Student: The target is a toxin from Deltaproteobacteria: MEFEWDSEKSRFNKIKHDVSFEEAIAVWENIHMEVRNLAHSEDTEKRSATMGWIGKKLYVVIWTKRKNKIRIISVRRAREREEAIFFKKVQE

The starting nanobody is: DVQLQASGGGSVQAGGSLRLSCVASQNVDSFGYMGWYRQVPGSQRERVALIFKKYATYAGSVEGRFTISRDNAKNSIYLQMNNLKPEDSAVYYCRAYLYRSYWGQGTQVTVSS

Predicted structure:
């Protein structure tokens, strides 16, 4: 699995949310799930959302598929309601 | 370095109970999550139960019979296993996740008919 991103957006994400896009790769390295209600697609580009663990916290990663790569667009902490959904659905 | 020590396995008749313990080398609240997994020879480890904050979740095959809990003062998590069935026989492992997975030594649970 290969990743790409805009380096300046990653730096701003680290400032704003205390997580870089490089750190966000960890989301796919453990228990994770697709979160459909949290992705918002532009007319010309589909976006996907994946929720998973970075360290001791749950995060939501917004990304899009670019040929053989995952392009990370943004990363934020999961909200409390999203944590509850994750925990309930990981059972299934 | 994280270390996990699982214990409490043993042999029991079907319908019986066992309580597994897992002691961590650091505060159990310092992890992203902890849980119990089990494995029979020739199969992959399967998730049995997870604990995260106030949430606990269980595999469907054990829901209503097993309870995961923690005791922060003892740096421990537990798995109370009630109404045990022969298909619950496996090696049980505790797991802690923080940036990577840490696994305890397995403890054998054997349930006879």
């Amino acid at each position: 699995m290969e990743f790409e991103w805009d380096s300046e957006k990653s730096r701003f994400n680290k400032i704003k949310h205390d997580v870089s896009f490089e750190e966000a790769i960890a989301v796919w390295e453990n228990i994770h799930m697709e979160v459909r209600n949290l992705a918002h697609s532009e007319d010309t580009e589909k976006r996907s959302a994946t929720m998973g663990w970075i360290g001791k916290k749950l995060y939501v990663v917004i990304w899009t598929k670019r040929k053989n790569k995952i392009r990370i667009i943004s990363v934020r902490r999961a909200r409390e309601r999203e944590e509850a959904i994750f925990f309930k659905k990981v059972q299934e | 370095d994280v270390q996990l020590q699982a214990s409490g396995g043993g042999s029991v008749q079907a319908g019986g109970s066992l309580r597994l313990s897992c002691v961590a080398s650091q505060n159990v609240d310092s992890f992203g999550y902890m849980g119990w997994y089990r494995q029979v020879p020739g199969s992959q480890r399967e998730r049995v139960a997870l604990i995260f904050k106030k949430y606990a979740t269980y595999a469907g095959s054990v829901e209503g019979r097993f309870t995961i809990s923690r005791d922060n003062a003892k740096n421990s998590i537990y798995l109370q296993m009630n109404n045990l069935k022969p298909e619950d026989s496996a090696v049980y492992y505790c797991r802690a996740y923080l940036y990577r997975s840490y696994w305890g030594q397995g403890t054998q649970v054997t349930v006879s008919s």

Tutor: All structures and outcomes here are computed predictions, untested by experiment.

Student: Binder L50 grazes target I31 and F87, while binder K53 forms a salt bridge with target E83, near the like-charged R77. What's the predicted verdict on L50→M/K53→V?

Tutor: Unfavorable: weaker predicted binding, with no reliable pose. Valine cannot keep the salt bridge, a plausible cost, though methionine may contribute.

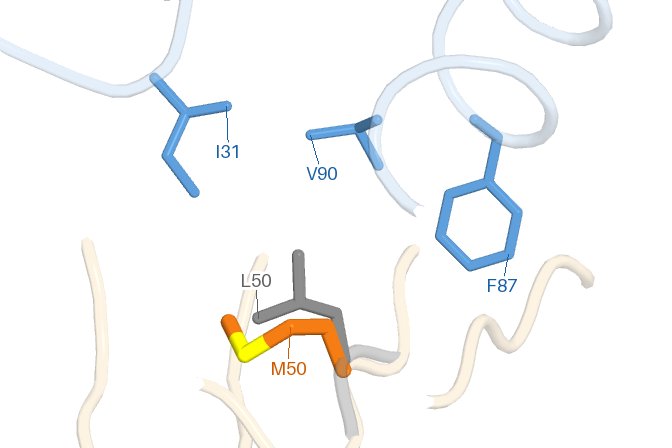
L50→M is overlaid on the earlier pose by target I31, F87 and V90, with the old side chain gray, the new orange and target residues blue. These views use one predicted model apiece and draw its polar contacts as dashes; the description keeps to bonds found in a majority of the models.

Student: Binder F31 brushes target K56, and binder Y97 rests against target N30 and W53. Is F31→E/Y97→T predicted to bind more tightly than the incumbent?

Tutor: No; modelled binding is weaker and the placement uncertain. Threonine is probably too short to cover W53 as a ring does, but neither replacement is isolated.

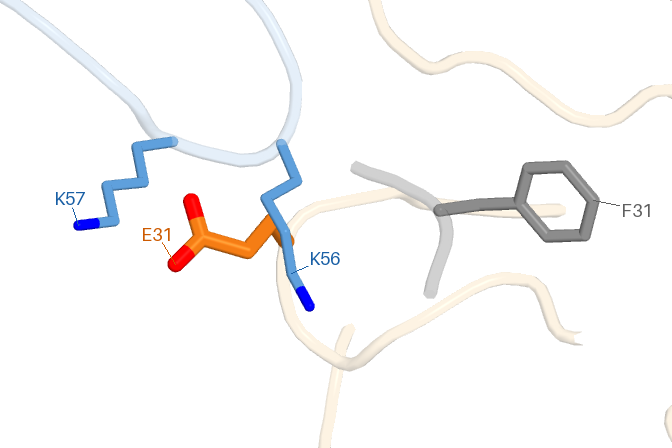
F31→E is overlaid on the earlier pose by target K56 and K57.

Student: Binder F52 nestles among target W53, E83 and F87, and binder Y99 lies against target G55. What would you expect F52→L/Y99→D to do to binding?

Tutor: Probably weaken it. No dependable pose emerges. Both positions lose aromatic rings, and leucine may fit the target's two aromatics less well.

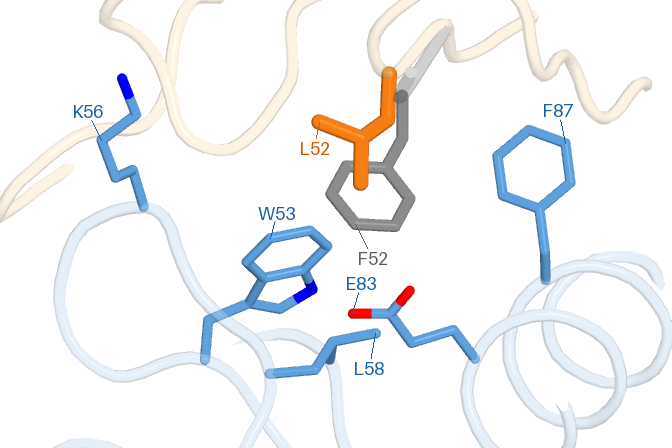
F52→L is overlaid on the earlier pose by target W53, L58, E83 and F87.

Student: Binder G32 skims target W53, G55 and K56, while binder Y97 meets target N30 and W53. How does G32→K/Y97→F fare against the incumbent?

Tutor: It fares worse in the prediction, without a clear pose. Lysine may crowd a spot where glycine fits, or the tyrosine hydroxyl may matter.

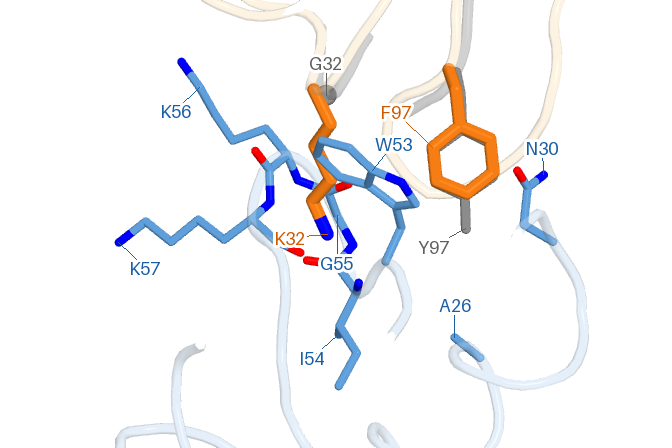
G32→K/Y97→F is overlaid on the earlier pose by target N30, W53, G55 and K56.

Student: Binder Y55, in CDR2, covers target A84 and F87. Claim: Y55→P and the incumbent are predicted to bind about equally. True or false?

Tutor: False; the variant is predicted to bind worse, and its contacts are uncertain. Proline removes a ring lying against the target's helix and restricts the loop's backbone, either of which could explain this.

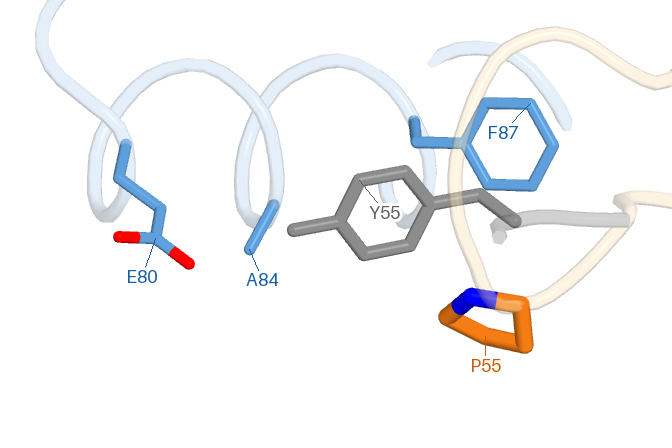
Y55→P is overlaid on the earlier pose by target E80, A84 and F87.

Student: Binder G32 lightly touches target W53, G55 and K56, as binder R95 does target N30 and I31. What's the verdict on G32→Q/R95→S?

Tutor: Unfavorable: weaker computed binding, with no trustworthy pose. Such faint contacts explain little, although glutamine may be too large for position 32.

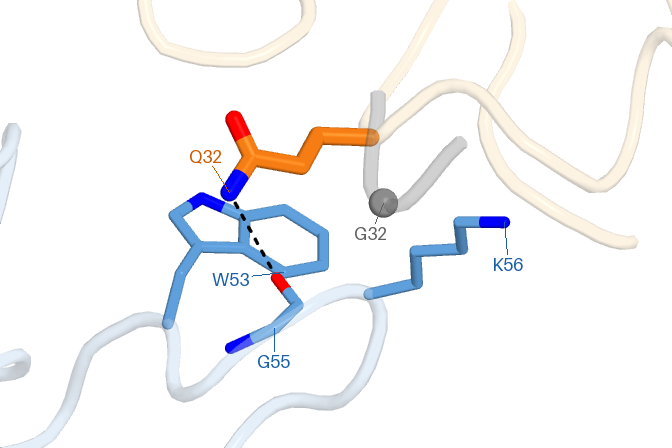
G32→Q appears with target W53, G55 and K56.

Student: Binder S30 grazes target K56. Binder Y33 hydrogen-bonds to target N30 and presses against N30, I31 and W53. Is S30→Q/Y33→R expected to bind more tightly?

Tutor: No; expected binding is weaker, and the pose is unresolved. Flexible, charged arginine probably cannot reproduce tyrosine's flat packing and hydrogen bond, though glutamine's share is unknown.

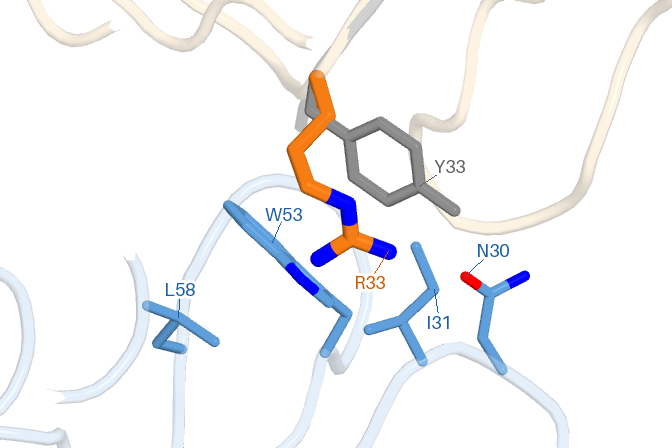
Y33→R is overlaid on the earlier pose by target N30, I31, W53 and L58.

Student: Binder G32 brushes target W53, G55 and K56, and binder Y99 leans on target G55. What would you expect G32→A/Y99→G to do to binding?

Tutor: Probably nothing much, so the starting design remains the incumbent. Binder A32 now sits against target W53 and K56, while G99 makes no lasting contact. A small gain may offset a small loss.

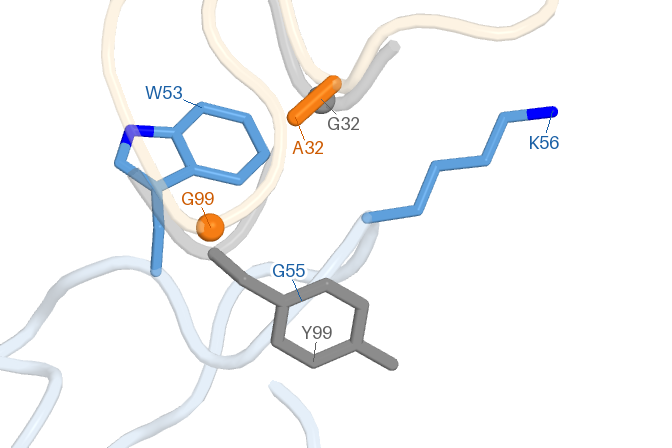
G32→A/Y99→G appears with target W53, G55 and K56.

Student: Binder F52 contacts target W53, E83 and F87, while binder S101 just reaches target N30. How does F52→Y/S101→I fare?

Tutor: It fares better in the prediction and becomes the incumbent. Y52 keeps those contacts, adds target L58 and hydrogen-bonds to E83, while I101 still only grazes N30. Elsewhere, binder T57 gains packing against target V90, and binder R95 a hydrogen bond to target N30. Adding a hydroxyl while keeping the ring plausibly helps, though the pair shares the credit.

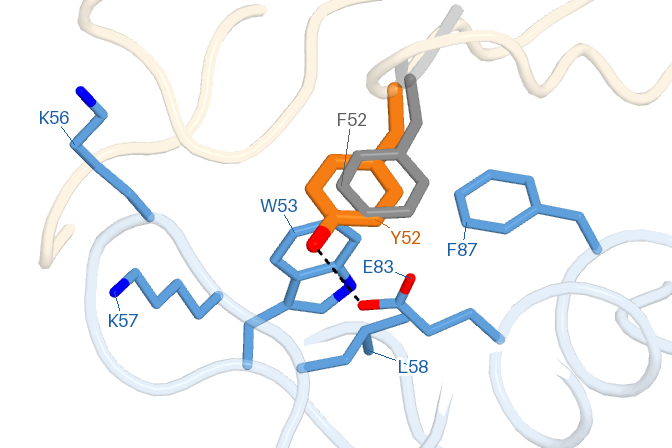
F52→Y appears with target W53, L58, E83 and F87.

Student: Binder T57 now hydrogen-bonds to the backbone of target F87 and rests against F87 and V90. Claim: T57→A leaves predicted binding about equal. True or false?

Tutor: False; the variant is predicted to bind better, and A57 is carried forward. Alanine fits against target F87 and Q91, and binder Y52 gains a hydrogen bond to the backbone of target L58. The smaller side chain may let CDR2 settle more snugly, outweighing the lost hydroxyl.

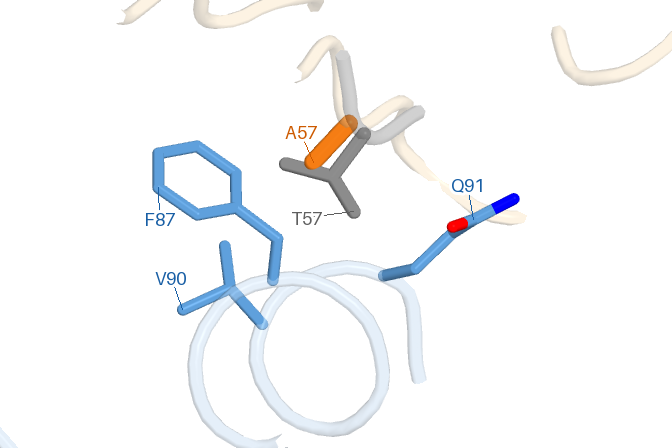
T57→A appears with target F87, V90 and Q91.

Student: Binder F31 skims target K56, and binder Y99 covers target G55. What's the verdict on F31→W/Y99→E?

Tutor: Strongly unfavorable: much weaker predicted binding, without a credible pose. Tryptophan may be too bulky, or glutamate poorly suited to covering G55. Losing Y99 is tolerated alongside G32→A, so the missing ring alone seems an incomplete explanation.

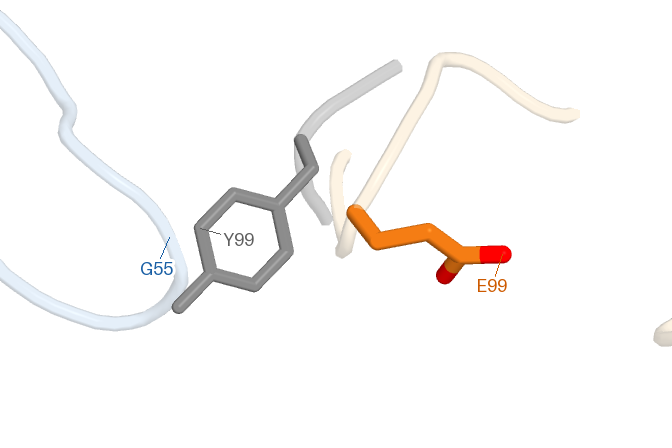
Y99→E is overlaid on the earlier pose by target G55.

Student: Binder Y52 contacts target W53, L58 and F87, and hydrogen-bonds to E83 and the L58 backbone. Binder A57 meets target F87 and Q91. Is Y52→M/A57→M predicted to bind more tightly?

Tutor: No; modelled binding is far weaker, and the contacts are unclear. Position 52 loses its ring and hydroxyl while 57 grows bulkier, and both probably spoil the fit around F87.

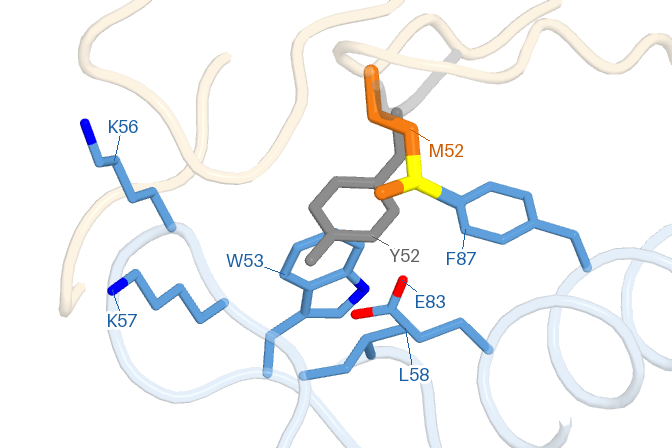
Y52→M appears with target W53, L58, E83 and F87.

Student: Binder Y58 brushes target Q91, and binder Y97 lies against target N30 and W53. What would you expect Y58→N/Y97→R to do to binding?

Tutor: Probably weaken it greatly. The variant cannot be placed reliably. Exchanging a ring for a charge beside W53 is a likely cost, though asparagine could also contribute.

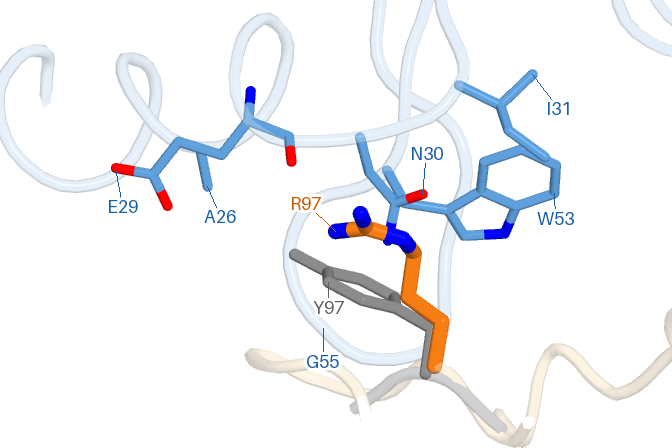
Y97→R is overlaid on the earlier pose by target N30, I31, W53 and G55.

Student: Binder D29 and G32 both graze target K56, and G32 also skims target W53 and G55. How does D29→T/G32→A fare?

Tutor: It fares far worse in the prediction, with no settled pose. The contacts don't explain this. G32→A is tolerated with Y99→G in the starting design, so D29→T or the different surroundings may be responsible.

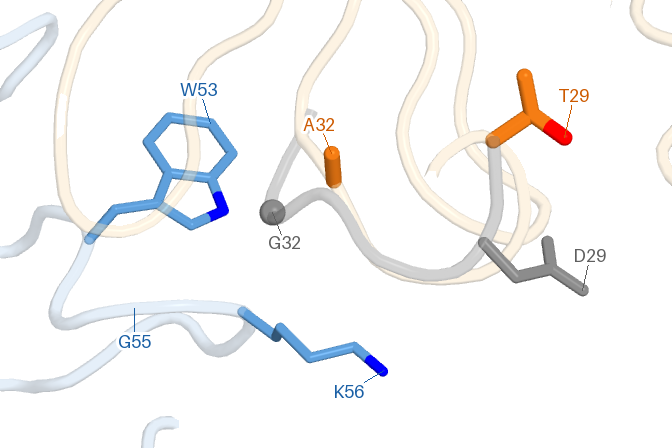
D29→T/G32→A is overlaid on the earlier pose by target W53, G55 and K56.

Student: Binder K54, salt-bridged to target E80 at the start, has no stable target contact in the incumbent. Binder Y58 just reaches target Q91. Claim: K54→N/Y58→A leaves predicted binding about equal. True or false?

Tutor: False; the variant is predicted to bind better, and both replacements are kept. N54 has no lasting contact either, and A58 only brushes Q91, but binder G60 gains a backbone-to-backbone hydrogen bond with target Q91. The benefit looks indirect, perhaps because less bulk lets the backbones approach.

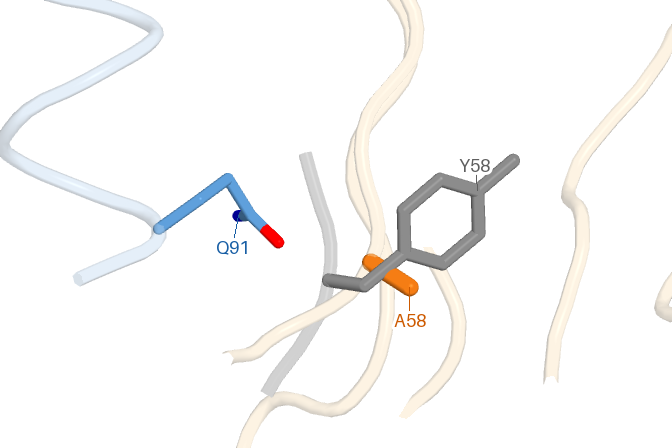
Y58→A appears with target Q91.

Student: Binder K53 still pairs with target E83 near R77, and binder Y97 now covers target N30, W53 and G55. What's the verdict on K53→A/Y97→N?

Tutor: Strongly unfavorable: far weaker computed binding, with no dependable pose. The pair removes a salt bridge and a broad aromatic contact, and either loss could matter.

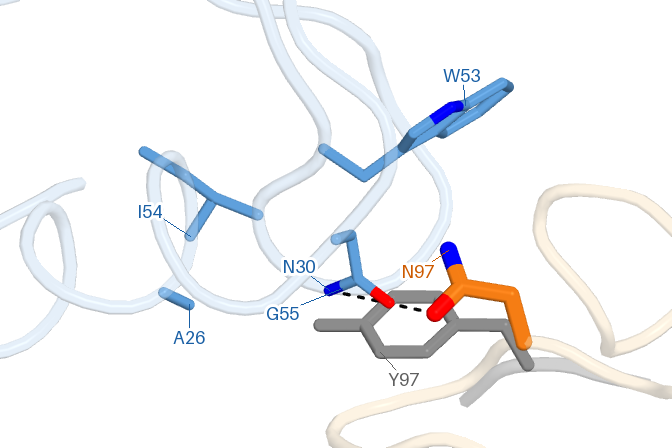
Y97→N appears with target A26, N30, W53 and G55.

Student: Binder G32 still lightly touches target W53, G55 and K56. Is G32→Y alone predicted to bind more tightly than the incumbent?

Tutor: No; predicted binding is much weaker and the placement uncertain. There is probably no room for a ring here, or the loop needs glycine's flexibility, which fits the trials containing lysine and glutamine at this position.

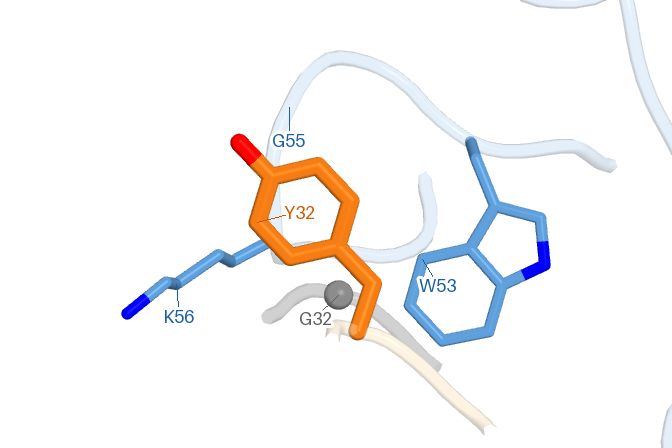
G32→Y appears with target W53, G55 and K56.

Student: Which design is best overall?

Tutor: The one carrying F52→Y/K54→N/T57→A/Y58→A/S101→I. It is predicted to bind far better than the start, with moderate confidence in its interface.

Its sequence is: DVQLQASGGGSVQAGGSLRLSCVASQNVDSFGYMGWYRQVPGSQRERVALIYKNYAAAAGSVEGRFTISRDNAKNSIYLQMNNLKPEDSAVYYCRAYLYRIYWGQGTQVTVSS

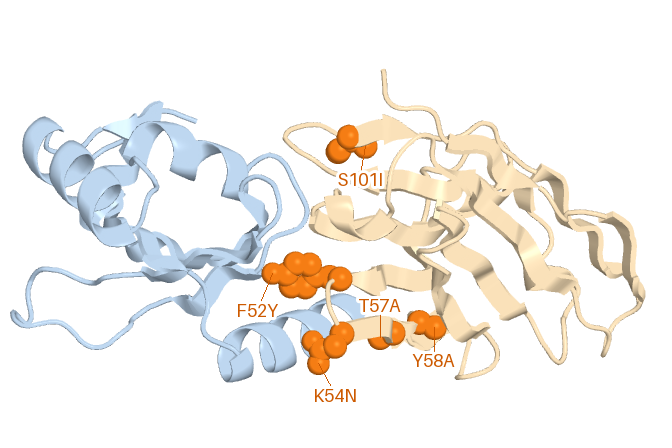
The final complex has the target in pale blue, the binder in pale orange and side chains differing from the start as orange spheres.

Student: What does this target want from a binder?

Tutor: The predictions favor aromatic rings around two target residues, W53 and F87. Binder Y33 and Y97 cover target N30 and W53, binder Y55 lies against target A84 and F87, and binder Y52 spans both patches, hydrogen-bonding to target E83 and the L58 backbone.

Polar contacts surround these rings: binder K53 pairs with target E83, binder R95 hydrogen-bonds to target N30, and binder R47 and G60 reach the backbones of target V90 and Q91, respectively. Small residues are favored nearby, with glycine at binder position 32, alanine at 57 and possibly alanine at 58.

The predictions argue against bulk at binder position 32 and proline at 55. Less certainly, since the replacements come in pairs, they disfavor losing tyrosine at 33 or 97, the ring at 52 or the lysine at 53, and placing an acidic residue at 99.